# Nanobody substitutions at the strand surface of a gamma-butyrobetaine hydroxylase-like domain

The surface covered by the binder consisted mainly of β-strands and adjoining loops, where hydrophobic side chains lay among acidic ones. It belonged to a gamma-butyrobetaine hydroxylase-like N-terminal domain-containing protein from the Bacteroidota/Chlorobiota group, and the binder was a 121-residue nanobody. Every structure and every effect on binding was computed rather than measured.

Target sequence: MEPIEITKIDGDKLKITWLDGFVSVISLKDLRDNCPCASCQGEQVGFKKFEPLKLDVIKPGTYEIDSIEPVGNYAIQIIWKDGHDTGIYSFEYLRQVMEKFGTKI

Starting nanobody: QVQLQESGGGLVQPGGSLRLSCAASGGTSSSYAMSWVRQAPGEGREWVSSISLPTGILFYADSVKGRFTIARDNVKNTLYLLMDSLKSDDTAVYYCAKGDRTMKIGTFDHWGQGTQVTVSS

Residues were numbered sequentially along each chain, without an antibody numbering scheme. In the starting model, binder Leu58 in CDR2 (the second complementarity-determining region) and Tyr60 in the framework formed backbone hydrogen bonds with target Ile4, Ile6 and Lys8. The binder's CDR3 lay along a second target strand, from Asp66 to Glu69. This design served as the first lead.

## 1. Positions 59 and 102

The first candidate carried tryptophan in place of Phe59 and histidine in place of Thr102, and was predicted to diminish binding greatly. In the current lead, Phe59 of CDR2 rested against target Ile6 and Ile68, while Thr102 of CDR3 hydrogen-bonded to target Ile68 and Glu69. The candidate could not be placed reliably on the target. The larger rings may have crowded the interface, but their effects could not be separated.

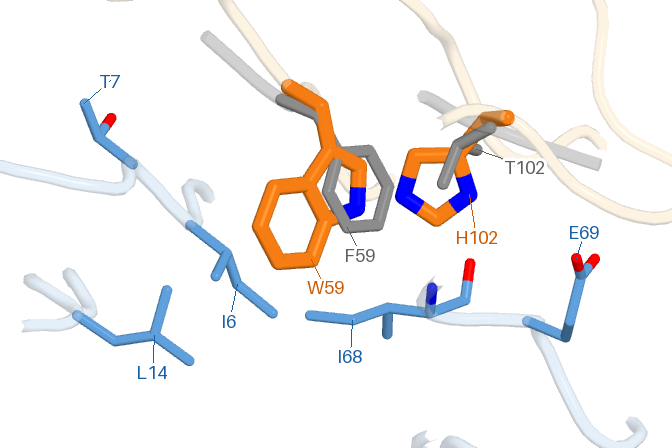
Tryptophan in place of Phe59 and histidine in place of Thr102, with old side chains gray, new ones orange and target residues, including Ile6, Ile68 and Glu69, blue. In every panel, a dashed line is a polar contact in that particular model; a bond that most other predictions lack is treated as absent in the text.

## 2. Positions 57 and 102

Leucine in place of Ile57, with valine in place of Thr102, was predicted to diminish binding. In CDR2, Leu57 gained contact with target Ile4 and Glu5 but lost Phe91. Val102 reached target Pro70 but, lacking a hydroxyl, gave up the hydrogen bond to the Ile68 backbone. Framework contacts with target Thr7 and Ile9 also disappeared. Either substitution could have been responsible.

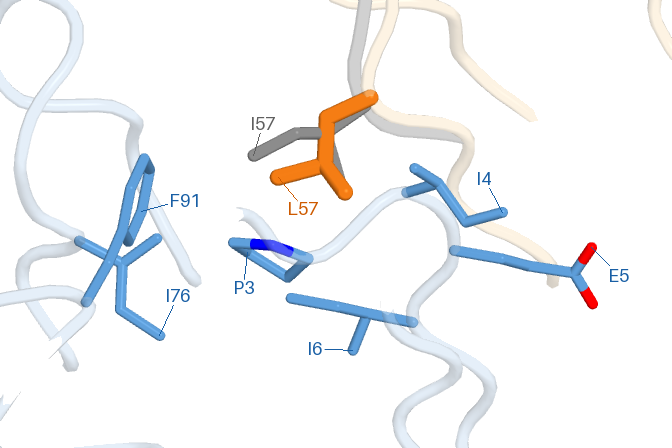
Leucine in place of Ile57, shown with target Pro3, Ile4, Glu5, Ile6 and Phe91.

## 3. Position 59

With glutamate in place of Phe59, predicted binding diminished sharply. No dependable model of the complex emerged. The phenyl ring had covered target Ile6 and Ile68, and a carboxylate, which is costly to remove from water, probably suited that hydrophobic patch poorly.

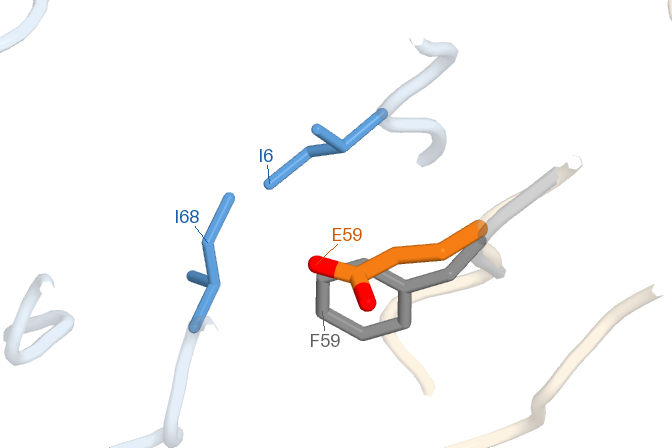
Glutamate in place of Phe59, overlaid on the earlier design's pose beside target Ile6 and Ile68.

## 4. Position 100

Asparagine in place of Asp100 was predicted to boost binding, and this candidate became the current lead. Both CDR3 side chains only grazed target Glu69, and binder Ile57 lost its contact with target Phe91, so the contacts did not explain the gain. Removing a negative charge near the acidic Glu69 may have eased repulsion.

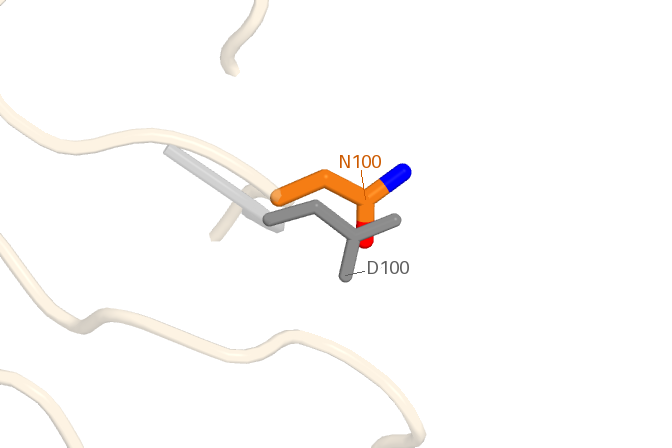
Asparagine in place of Asp100, with no target residue near enough to be drawn.

## 5. Position 102

Valine in place of Thr102, now tested alone, greatly diminished computed binding. Threonine's hydrogen bonds with target Ile68 and Glu69 gave way to a nonpolar contact with Ile68, and binder Thr55 parted from target Pro70. A new salt bridge from binder Arg101 to target Glu69 and renewed contact with target Phe91 apparently did not compensate in this background.

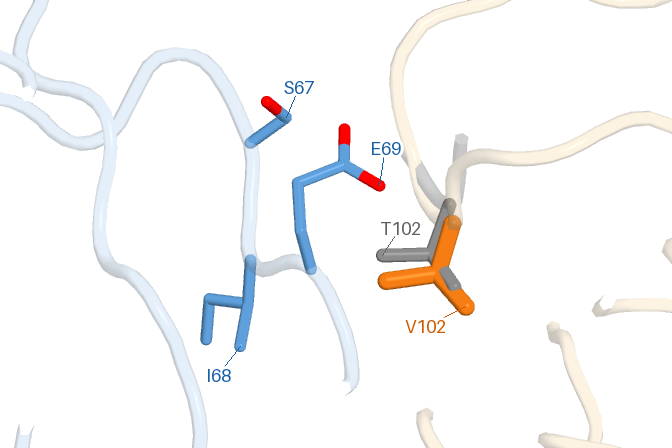
Valine in place of Thr102, beside target Ser67, Ile68 and Glu69.

## 6. Positions 101 and 103

This candidate combined serine in place of Arg101 with glycine in place of Met103, and was predicted to diminish binding severely. In the current lead's CDR3, Arg101 lay against target Glu69, and Met103 against target Lys8, Ser67 and Ile68. The candidate's bound position was uncertain. Shortening both side chains presumably removed contact surface, and glycine may also have loosened the loop.

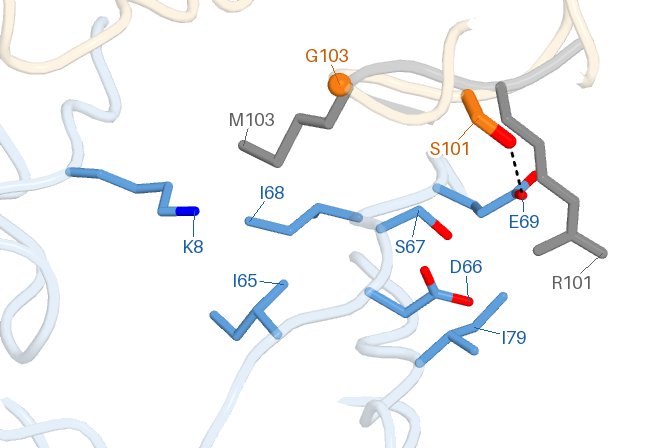
Serine in place of Arg101 and glycine in place of Met103, with target residues including Lys8, Ser67, Ile68 and Glu69.

## 7. Positions 55 and 102

Asparagine in place of Thr55, together with valine in place of Thr102, boosted predicted binding, and both were carried forward. In CDR2, Asn55 met target Asn73 and Phe91, whereas threonine had touched Pro70. Binder Tyr32 and Pro54 now covered that proline, and Val102 lay against target Ile68 with a hydrogen bond between their backbones.

Only Asn55 distinguished this candidate from candidate 5, so it made the difference when valine was present, perhaps by letting the loops settle differently. Whether valine added anything over threonine remained unknown.

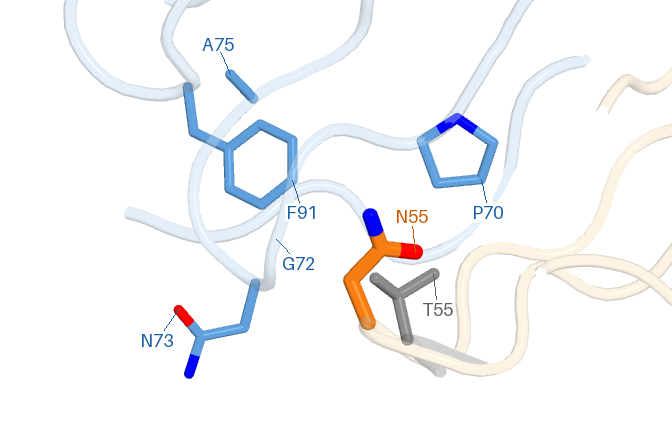
Asparagine in place of Thr55, near target Pro70, Gly72, Asn73 and Phe91.

## 8. Positions 55 and 58

Glutamate in place of Asn55 and tryptophan in place of Leu58 were together expected to diminish binding greatly. Glu55 stayed beside target Asn73 but lost Phe91, and binder Tyr32 and Pro54 left target Pro70. Trp58 preserved the backbone hydrogen bonds and added contact with target Ile4. Extra negative charge may have been unfavorable on this acidic surface, although a cost from the bulky indole could not be excluded.

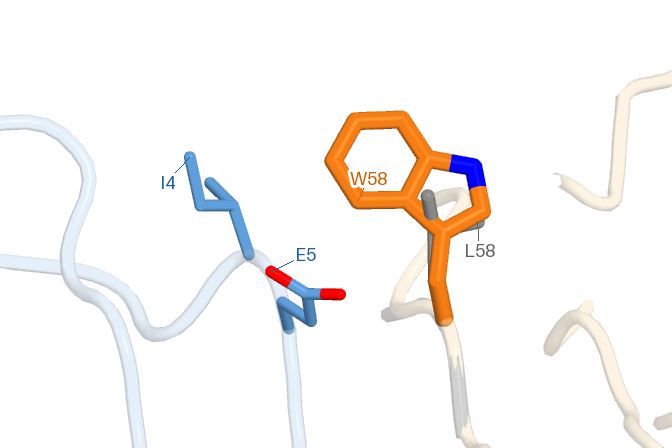
Tryptophan in place of Leu58, alongside target Ile4 and Glu5.

## 9. Position 56

For isoleucine in place of Gly56, the prediction was greatly diminished binding. This CDR2 position had only marginal contact, with target Ile4 before and Pro3 afterward. Its neighbors suffered, however, as Pro54 lost target Pro70 and Asn55 lost target Phe91. Glycine may have allowed a turn that a β-branched residue could not easily adopt.

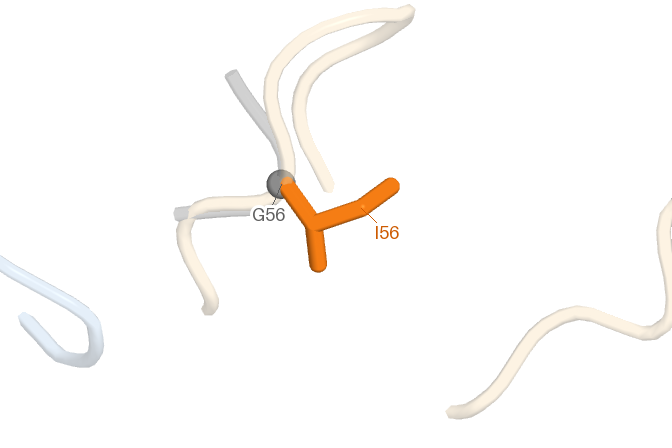
Isoleucine in place of Gly56, with no target residue within drawing range.

## 10. Positions 55 and 57

Threonine in place of Asn55, paired with leucine in place of Ile57, was predicted to diminish binding steeply. Both positions lost contact with target Phe91, although Leu57 gained target Ile4. Binder Pro54 also separated from target Pro70, and binder Arg101 from target Ser67. The result echoed candidate 5, which likewise combined Thr55 with Val102, but leucine's share was unresolved.

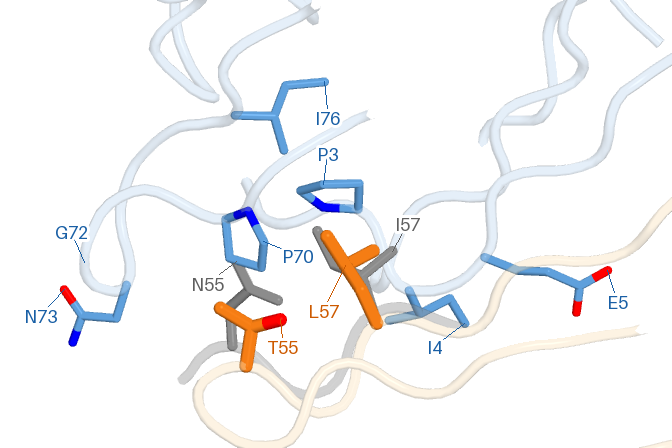
Threonine in place of Asn55 and leucine in place of Ile57, with target residues including Pro3, Ile4, Pro70 and Asn73.

## 11. Positions 59 and 102

With valine in place of Phe59 and serine in place of Val102, computed binding diminished greatly. Both original side chains had touched target Ile68, and Phe59 had also covered target Ile6. No trustworthy arrangement of the new complex was obtained, but the smaller residues plausibly left this hydrophobic patch poorly covered.

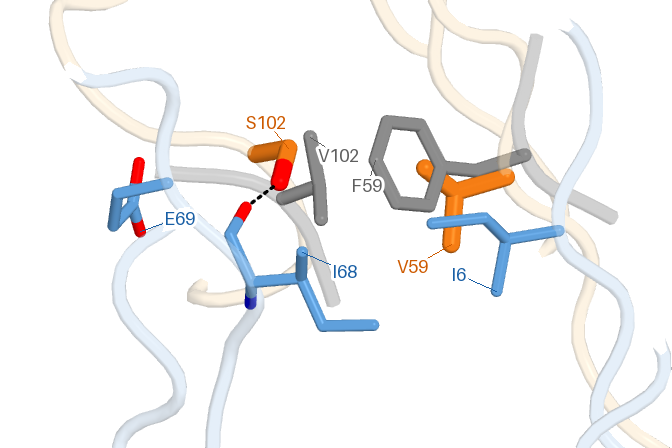
Valine in place of Phe59 and serine in place of Val102, beside target Ile6, Ile68 and Glu69.

## 12. Position 102

On its own, serine in place of Val102 was predicted to diminish binding greatly. Serine merely brushed target Ser67 and Ile68, losing valine's close contact and backbone hydrogen bond with Ile68. Binder Tyr32 also lost target Pro70. A hydroxyl alone thus seemed insufficient, and the β-branch shared by threonine and valine may have helped hold CDR3 against the strand.

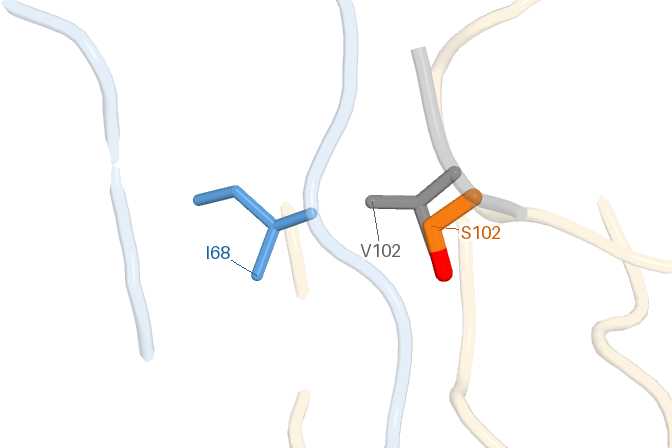
Serine in place of Val102, next to target Ile68.

## 13. Position 52

Methionine in place of Ser52 gave a predicted boost in binding and entered the current lead. From CDR2, serine had touched only target Pro70, whereas methionine also reached Glu69 and Ile76. Its long, flexible, nonpolar side chain probably filled space that serine had left open. Nearby, binder Pro54 shifted from target Pro70 to Asn73, and binder Asn55 exchanged its contact with target Phe91 for hydrogen bonds to Glu2 and the Asn73 backbone.

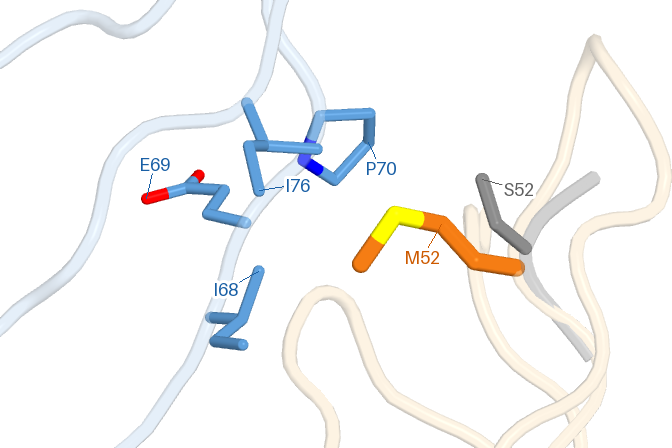
Methionine in place of Ser52, among target Ile68, Glu69, Pro70 and Ile76.

## 14. Positions 54 and 55

Glutamine in place of Pro54 and histidine in place of Asn55 left predicted binding essentially unchanged, and neither was kept. Gln54 made less contact than proline with target Gly72 and Asn73. His55 lost asparagine's hydrogen bonds but formed one to the target Gly72 backbone and leaned against Pro70 and Phe91. Gains and losses in this part of CDR2 may have cancelled.

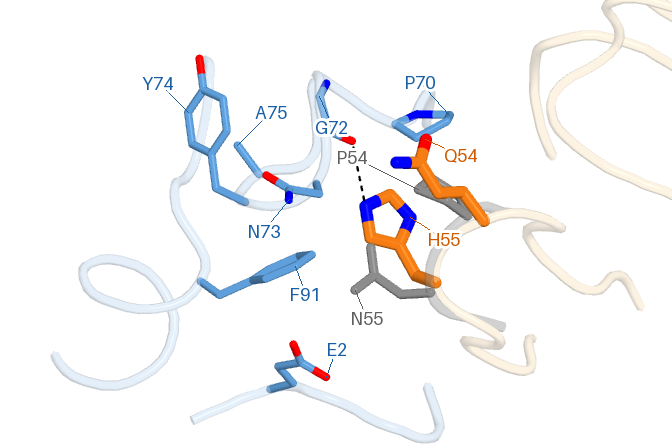
Glutamine in place of Pro54 and histidine in place of Asn55, with target residues including Glu2, Pro70, Gly72, Asn73 and Phe91.

## 15. Position 58

Arginine in place of Leu58 had little effect on predicted binding, so the current lead stood. Arginine retained the backbone hydrogen bonds to target Ile4 and Ile6 and formed a salt bridge with Glu5, which leucine had simply touched. Binder Pro54 meanwhile lost target Gly72 and Asn73, and binder Asn55 lost its bond to target Glu2, possibly offsetting the new charge pair.

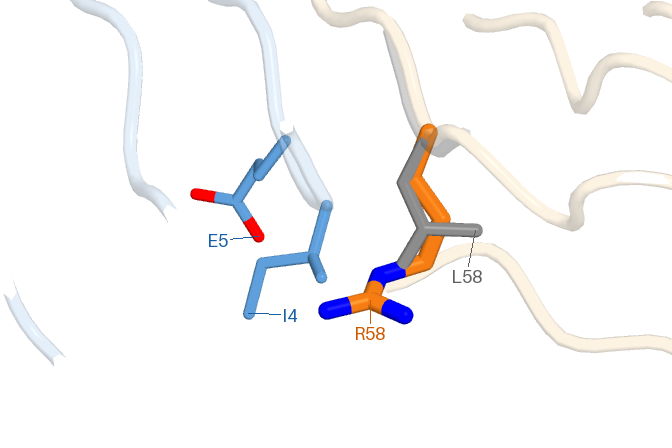
Arginine in place of Leu58, beside target Ile4 and Glu5.

## 16. Positions 58 and 104

Arginine in place of Leu58, combined with asparagine in place of Lys104, was predicted to boost binding, and both substitutions were retained. Arg58 again paired with target Glu5. In CDR3, lysine's salt bridge to target Asp66 gave way to side-chain and backbone hydrogen bonds with the same residue, while binder Pro54 returned to target Pro70. Comparison with candidate 15 assigned the gain to Asn104, at least alongside Arg58. The shorter amide may have let the two backbones approach more closely.

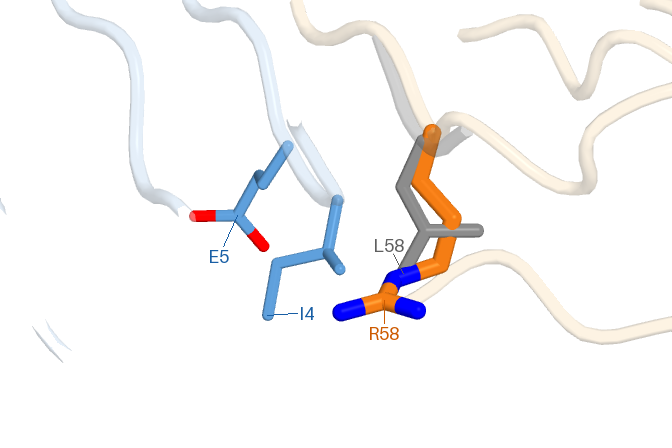
Arginine in place of Leu58, shown with target Ile4 and Glu5.

## The resulting design

Candidate 16 was the best design overall, with a confidently modelled interface and far better predicted binding than the starting nanobody. It differed from the start by Met52, Asn55, Arg58, Asn100, Val102 and Asn104.

Final nanobody: QVQLQESGGGLVQPGGSLRLSCAASGGTSSSYAMSWVRQAPGEGREWVSSIMLPNGIRFYADSVKGRFTIARDNVKNTLYLLMDSLKSDDTAVYYCAKGNRVMNIGTFDHWGQGTQVTVSS

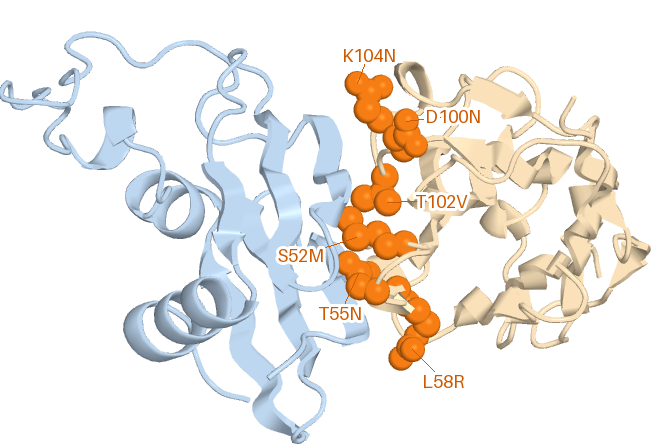
The whole final complex, with the target pale blue, the binder pale orange and side chains that differ from the start as orange spheres.

## What the predictions favored

The predictions favored a binder that hydrogen-bonded to the backbone of two target strands. Binder positions 58, 60 and 62 followed target Ile4 to Lys8, while binder positions 102 and 104 paired with target Ile68 and Asp66. Hydrophobic side chains completed the interface, with binder Ile57 and Phe59 on target Ile6, binder Met103 on target Ile68, and binder Met52 reaching target Pro70 and Ile76.

Neutral amides were favored at binder positions 55, 100 and 104. Position 102 appeared to need a β-branched residue, with valine acceptable only once Thr55 had been replaced. Binder Arg58 and Arg101 complemented target Glu5 and Glu69, although a new salt bridge did not by itself ensure better predicted binding.

Single substitutions argued against glutamate at binder position 59, isoleucine in place of Gly56 and serine at 102. Paired substitutions argued, less conclusively, against resizing Phe59, shortening Arg101 and Met103, leucine at 57, and glutamate at 55 with tryptophan at 58.